Designing a minibinder against an Actinomycetes enoyl-CoA hydratase/carnithine racemase

The surface covered on this Actinomycetes enoyl-CoA hydratase/carnithine racemase ran from a helix bearing acidic and hydrophobic side chains across neighboring strands and loops. The 66-residue minibinder met it with three helices and adjoining loops. All structures and binding effects here were computed, and no binder was made or measured.

Target sequence: MQGHAIGAGFQLALNCDMRVLADDARFSMAEVTLGLVPDLGGTKRLTELVGPSRALEICVTGRRMAADEADRIGLATAVVPRAELDGAVADLAAAVLAADGGAVAEIKALLVGAPQRSYAEQDRAEREAQTRRLSDLLGSGE

Starting binder: SFSRLEKVVDEMNDEDVKKLMQFALIFGQLLYELLAQGNEKEAEELEKVLEKYLKKVEKVREKEAN

A model of the two together, with the target as the first chain:
Amino acid sequence: MQGHAIGAGFQLALNCDMRVLADDARFSMAEVTLGLVPDLGGTKRLTELVGPSRALEICVTGRRMAADEADRIGLATAVVPRAELDGAVADLAAAVLAADGGAVAEIKALLVGAPQRSYAEQDRAEREAQTRRLSDLLGSGE
Amino acid sequence: SFSRLEKVVDEMNDEDVKKLMQFALIFGQLLYELLAQGNEKEAEELEKVLEKYLKKVEKVREKEAN
Repeated sequence: MQGHAIGAGFQLALNCDMRVLADDARFSMAEVTLGLVPDLGGTKRLTELVGPSRALEICVTGRRMAADEADRIGLATAVVPRAELDGAVADLAAAVLAADGGAVAEIKALLVGAPQRSYAEQDRAEREAQTRRLSDLLGSGE
Repeated sequence: SFSRLEKVVDEMNDEDVKKLMQFALIFGQLLYELLAQGNEKEAEELEKVLEKYLKKVEKVREKEAN
């Protein structure tokens, strides 16, 4: 139970699409200190973000990581002073909400699928997504 | 405090909720950071905002299940 709490916040953050960190944030994947593994989906996401060598070191040491290192190795979308965190997260949420929902969905699908596609496949996926967006926008706006 | 984030959550309609469900925000990570640093009051404030958001998500999921 307590072992889940130790690493759970980090695993939850890794499964988000974006990570806005306070500059004083600290992270650990510390399940190993209890003889356990990260089992909330964090191992796949961490490996995708930082590569298997860094992911292994983070998971087997259970060490605390500062926000500046997390940013440097590709875990952060942004790092901001703690006092600005509310505004930064709110501004990002508002930007997503202001965008066309169909476009947002297509953009995410293109980005999430990209690692499994060749350049030719991704080019085709982009054209097909744009065709759907144009069809929807022209059909609704006449 | 999380008053700006709370305002965004309070103003969301069902379509807004669907948009944000596509982009998970880091509520859990923020809570973990605050508790680990002993910022229990800020953690409670964030939990209240998270609870509001999750209730809206539940309502959207209930409508889609019908």

Each step edited the template, meaning the best binder so far.

Step 1. The edit p.Ser3Thr changed a residue in the binder's first helix whose backbone hydrogen-bonded to target Asp86. The substitution was predicted to be neutral for affinity, and the template stood. Threonine kept the bond, which presumably depended little on the side chain.

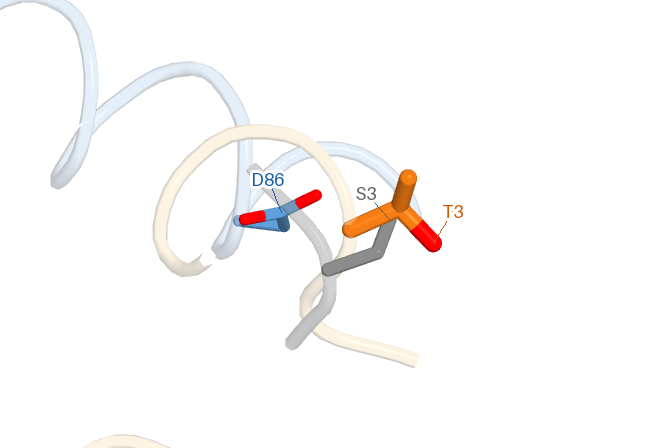
The p.Ser3Thr edit beside target Asp86, with the old side chain gray, the new one orange and the target blue. These views use one predicted model apiece and draw its polar contacts as dashes; a bond that most other predictions lack is treated as absent in the text.

Step 2. In the third helix, p.Leu30Lys replaced a leucine resting against target Leu85. Predicted binding deteriorated. The variant could not be placed reliably, but a charged side chain probably suited this hydrophobic spot poorly.

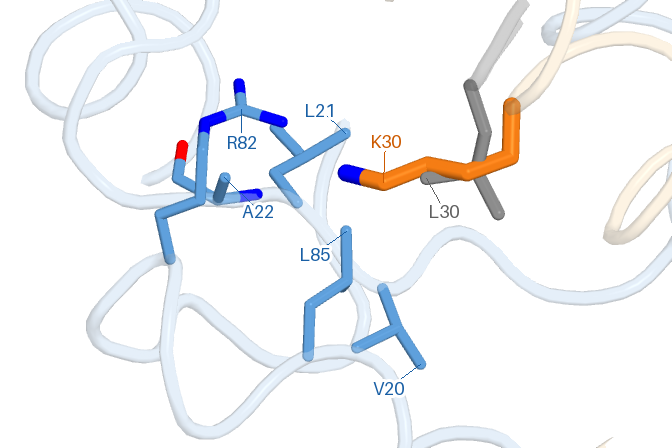
The p.Leu30Lys variant overlaid on the earlier pose, near target Leu21, Arg82 and Leu85.

Step 3. The edit p.Arg4Pro removed a first-helix arginine that formed a salt bridge with target Asp91 and a backbone hydrogen bond with target Asp86. The modelled binder held on far more loosely than the template. No dependable pose emerged, although proline lacks both the charge and the backbone NH that those interactions likely required.

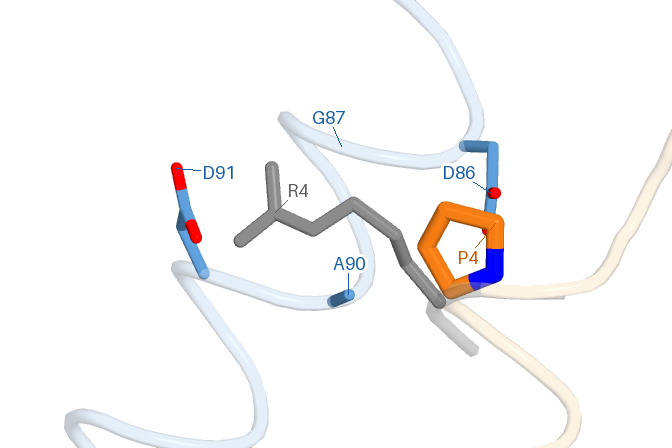
The p.Arg4Pro variant overlaid on the earlier pose, near target Asp86 and Asp91.

Step 4. This step paired p.Lys19Glu with p.Glu33Asp. Second-helix Lys19 had hydrogen-bonded to the backbone of target Leu97 and Ala99, while third-helix Glu33 touched target Ala25. The substitutions reduced predicted affinity. Binder Glu19 lost those bonds, as a carboxylate cannot donate them, perhaps outweighing a new salt bridge from binder Asp33 to target Arg82. Neither edit was tried alone.

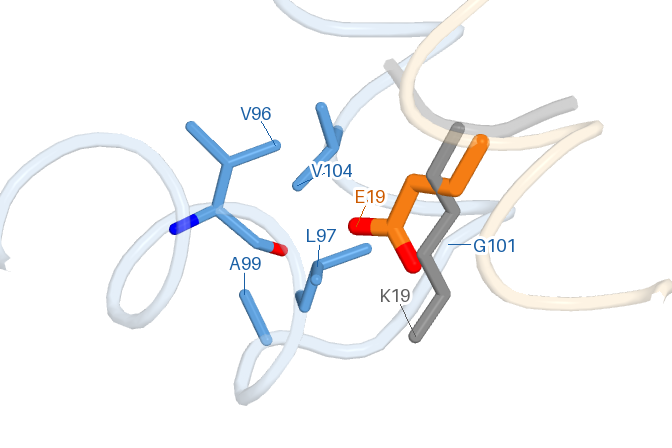
The p.Lys19Glu edit near target Leu97, Ala99 and Gly101.

Step 5. The edits p.Leu5Ile and p.Tyr32Phe came together. First-helix Leu5 had contacted target Asp86 and Val89; third-helix Tyr32 had touched target Gly9 and hydrogen-bonded to target Ile6 and Ser28. Computed binding improved, making this the template. Binder Ile5 added packing against target Asp86 and Ala90, while binder Phe32 lay against target Gly9 and Leu12. Better nonpolar fit at either site may have repaid the loss of the hydroxyl's bonds.

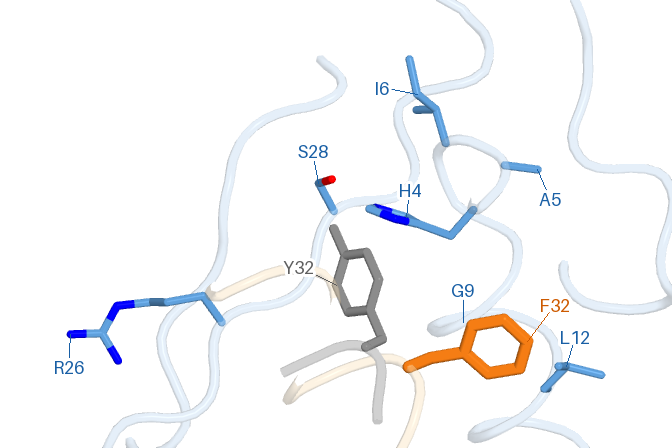
The p.Tyr32Phe edit among target Ile6, Gly9, Leu12 and Ser28.

Step 6. Next, p.Lys19Arg and p.Phe32Ser replaced the lysine bonded to target Leu97 and Ala99 and the ring touching target Gly9 and Leu12. The binder was expected to grip more loosely than the template. Arginine retained only target Leu97, and serine only target Gly9. Positive charge alone apparently did not preserve lysine's bonds, though losing the ring could also explain the decline.

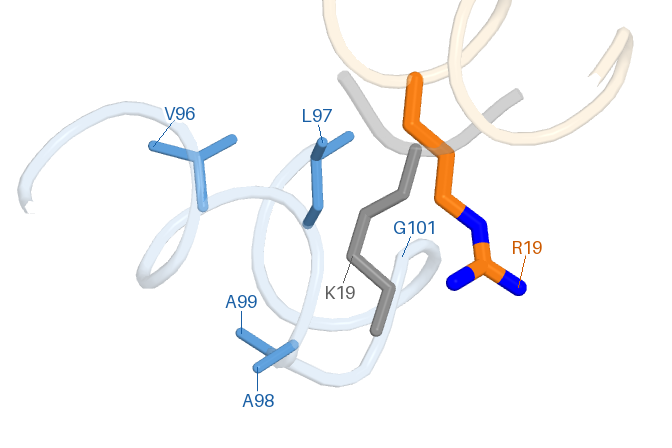
The p.Lys19Arg edit near target Val96, Leu97 and Ala99.

Step 7. The edit p.Arg4Met replaced the arginine paired with target Asp91. It lowered predicted affinity. Methionine kept the backbone bond to target Asp86 but lost the salt bridge and contact with target Ala90, suggesting that arginine's side chain mattered in itself.

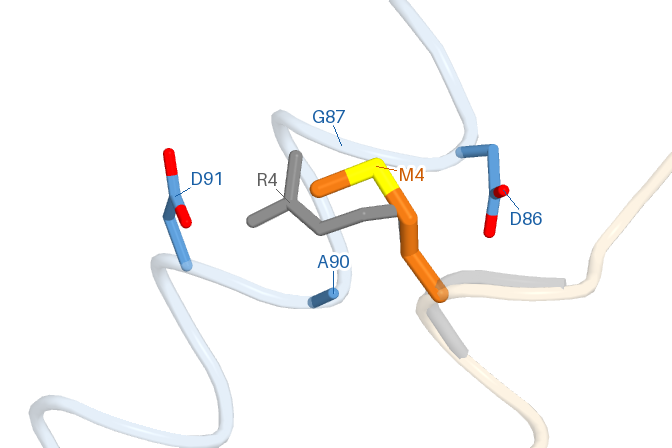
The p.Arg4Met edit beside target Asp86, Ala90 and Asp91.

Step 8. In the third helix, p.Leu35Val shortened a residue with no consistent target contact. Modelled binding remained comparable, and the template was unchanged. Valine touched target Ala5, a contact that seemingly added little.

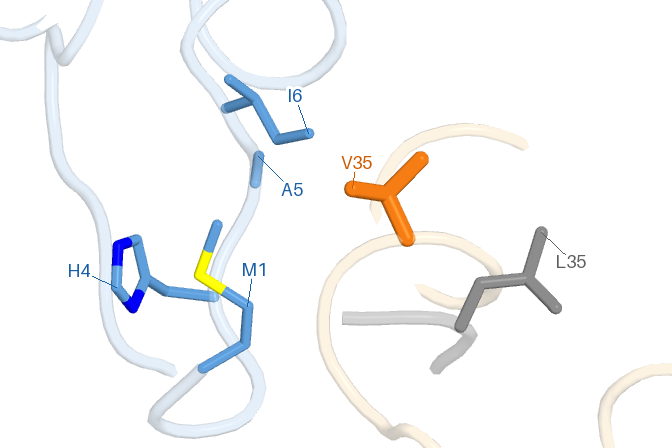
The p.Leu35Val edit near target His4, Ala5 and Ile6.

Step 9. The edits p.Arg4Ile and p.Glu33Val replaced residues that, in this template, formed salt bridges with target Asp91 and Arg82, respectively. The binder's predicted hold was looser than the template's. Both bridges vanished, although valine met target Cys16 and Arg19, and binder Glu42 paired with target Arg82. Given step 7, losing the arginine probably contributed.

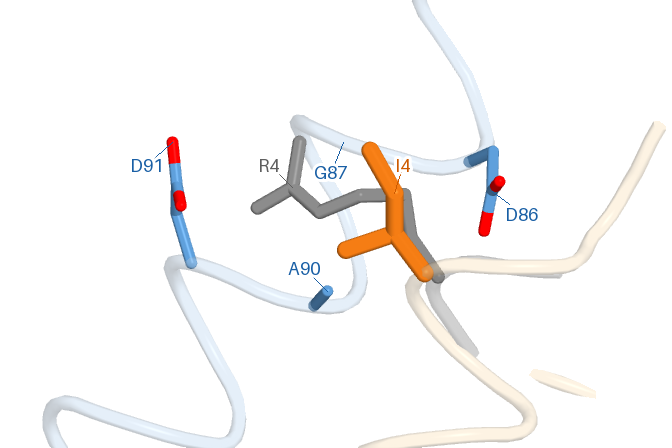
The p.Arg4Ile edit beside target Asp86, Gly87 and Asp91.

Step 10. Near the binder's N terminus, p.Phe2Arg replaced a loop residue that only grazed target Asp86. The substitution reduced computed affinity. Arginine found no lasting partner, and target Asp86 lost its backbone bond from binder Ser3 and its packing with binder Arg4. The ring may have helped position this segment.

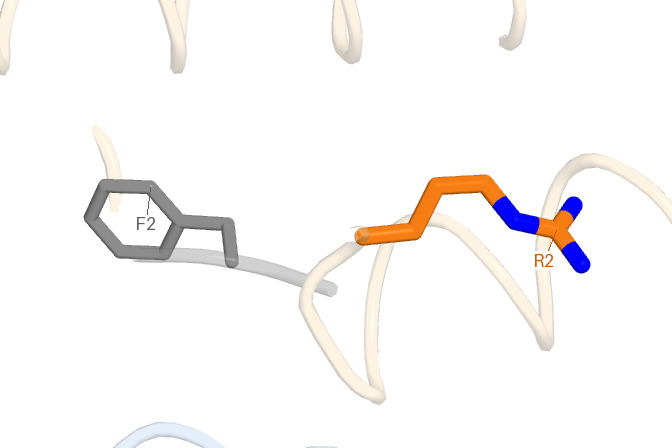
The p.Phe2Arg edit, with the old binder overlaid on the new pose and no target residue close enough to draw.

Step 11. The edit p.Phe2Glu put an acid in place of that same ring beside target Asp86. Predicted binding deteriorated. Glutamate made no stable contact, and the same neighboring interactions disappeared, although binder Ser3 formed a different hydrogen bond to target Asp86. Since both charges fared poorly, losing phenylalanine was the likelier cause.

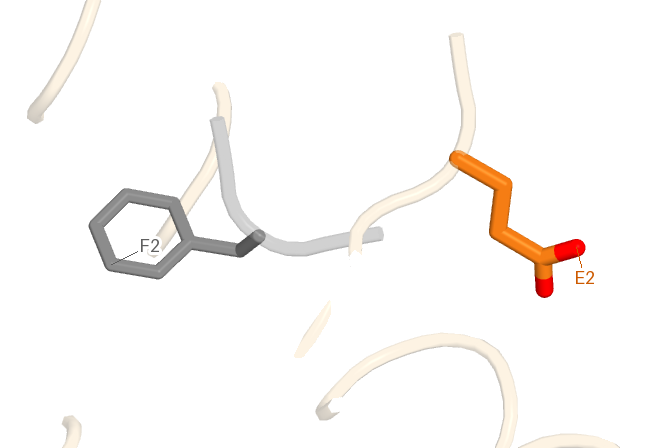
The p.Phe2Glu edit, with the old binder overlaid on the new pose and no target residue within drawing range.

Step 12. In the second helix, p.Asp16Val replaced an aspartate lying against target Leu97. The modelled binder held on far more loosely than the template. Its placement was uncertain, and the old contact did not explain so large an effect. Valine's low helix propensity was one possible factor.

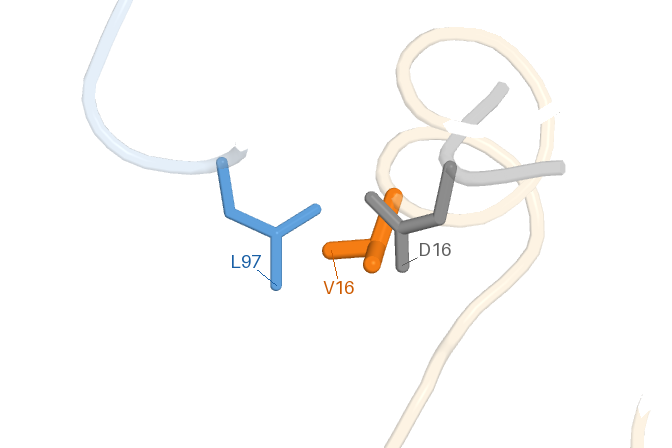
The p.Asp16Val edit beside target Leu97.

Step 13. The edit p.Gln37Ser shortened a third-helix residue that brushed target Asp24 and Arg82. It enhanced predicted affinity and entered the template. Serine had no persistent target contact, while binder Ile26 gained one with target Ala93. The smaller residue perhaps let the binder settle better, but the contacts offered no firm explanation.

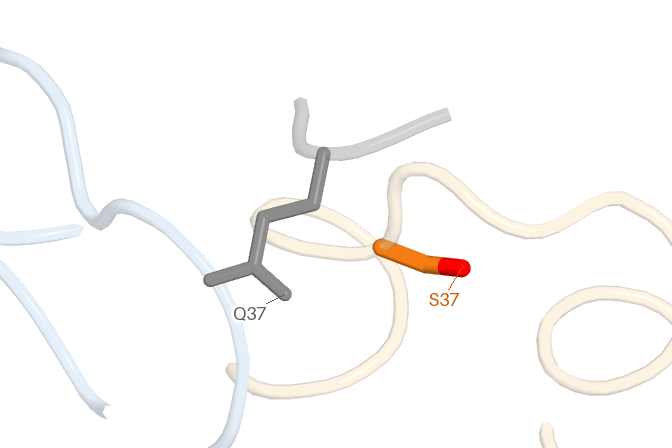
The p.Gln37Ser edit, with the old binder overlaid on the new pose and no target residue near enough to show.

Step 14. In the loop between the second and third helices, p.Phe23Met replaced a ring nestled among target Asp17, Val96, Val104 and Lys108. Computed binding deteriorated sharply. Methionine reached only target Val104, suggesting that a slender, flexible chain could not fill the space as a broad ring did.

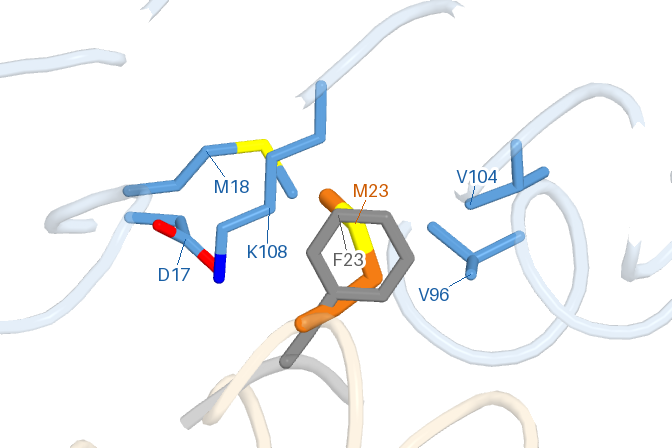
The p.Phe23Met edit among target Asp17, Val96, Val104 and Lys108.

Step 15. In the same loop, p.Leu25Gly removed a side chain then resting on target Met18, Leu92 and Ala93. The binder was predicted to hold on more tightly than the template, and replaced it. Glycine merely skimmed target Cys16, but binder Phe23 gained contact with target Met18, and binder Ala24 formed a backbone-to-backbone hydrogen bond with target Asp17. Glycine's conformational freedom probably let the loop fit more closely.

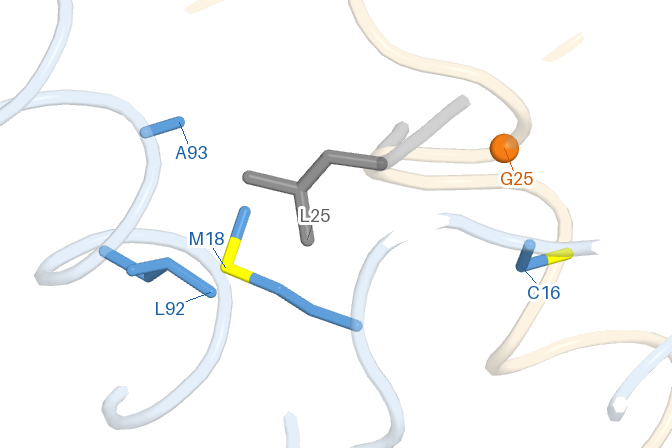
The p.Leu25Gly edit near target Cys16, Met18, Leu92 and Ala93.

Step 16. This step combined p.Ala24Arg and p.Glu33Thr. The alanine's backbone had bonded to target Asp17, while the glutamate now lay against target Leu21 and Phe27. The substitutions enhanced predicted affinity, and both were carried forward. Arginine kept the backbone bonds; threonine touched target Leu21 and Leu85 and hydrogen-bonded to the backbone of target Ala22. Its methyl and hydroxyl plausibly suited this mixed surface, although neither edit was isolated.

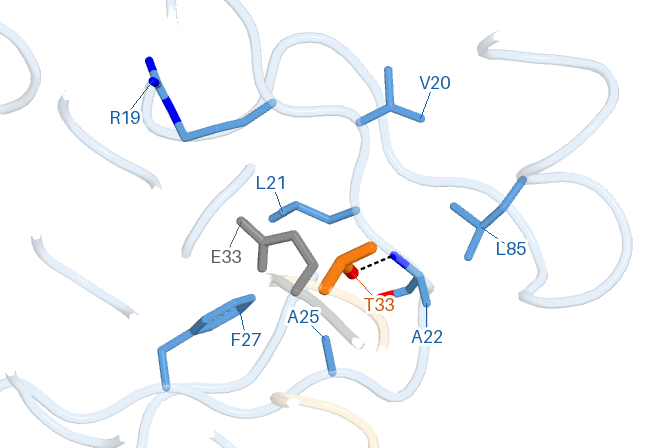
The p.Glu33Thr edit near target Leu21, Ala22 and Leu85.

Step 17. The edit p.Arg24Asn changed the loop residue whose backbone bonded to target Asp17. Predicted binding remained comparable, so arginine stayed. Asparagine preserved those bonds and also touched target Cys16, suggesting that this position worked mainly through its backbone.

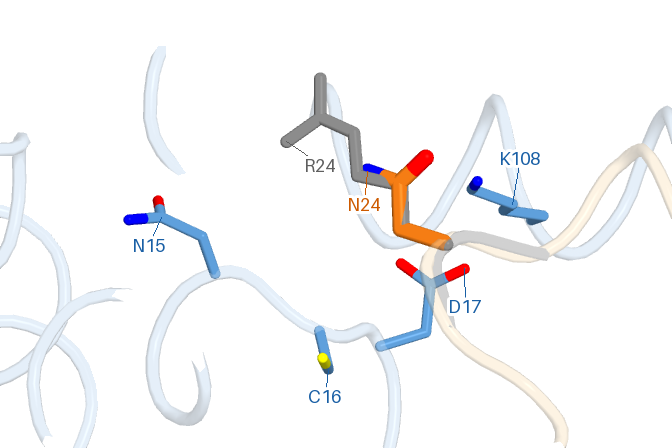
The p.Arg24Asn edit beside target Cys16 and Asp17.

The best design came from step 16 and carried p.Leu5Ile, p.Ala24Arg, p.Leu25Gly, p.Tyr32Phe, p.Glu33Thr and p.Gln37Ser. Its predicted binding was far better than the starting binder's.

Final binder: SFSRIEKVVDEMNDEDVKKLMQFRGIFGQLLFTLLASGNEKEAEELEKVLEKYLKKVEKVREKEAN

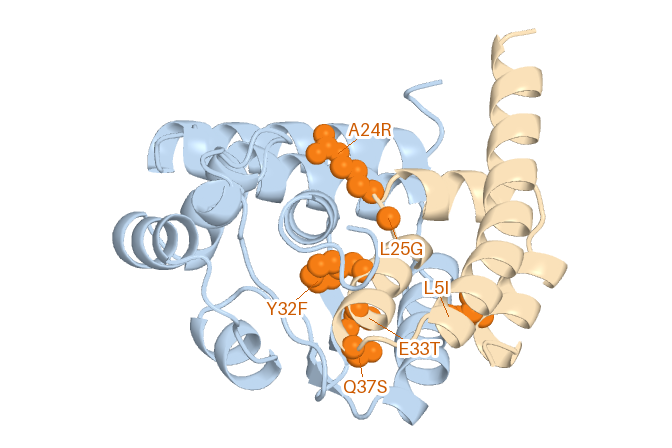
The final complex, with the target pale blue, the binder pale orange and side chains differing from the start as orange spheres.

At the target's acidic Asp86 and Asp91, the predictions favored a binder offering backbone hydrogen bonds from positions 3 to 5, a salt bridge from Arg4, and phenylalanine rather than a charge at position 2. Around target Leu97, they favored keeping binder Asp16 and, judging from paired edits, the hydrogen-bond donor Lys19. The binder's central loop did best with aromatic Phe23, backbone bonding at position 24 and flexible Gly25, and its third helix with hydrophobic Leu30 and small Ser37. Nonpolar Ile5 and Phe32 and hydroxyl-bearing Thr33 also suited the binder, though each arrived with another edit. The predictions argued against lysine at binder position 30 and nonpolar replacements for Arg4, and most strongly against proline at 4, valine at 16 and methionine at 23.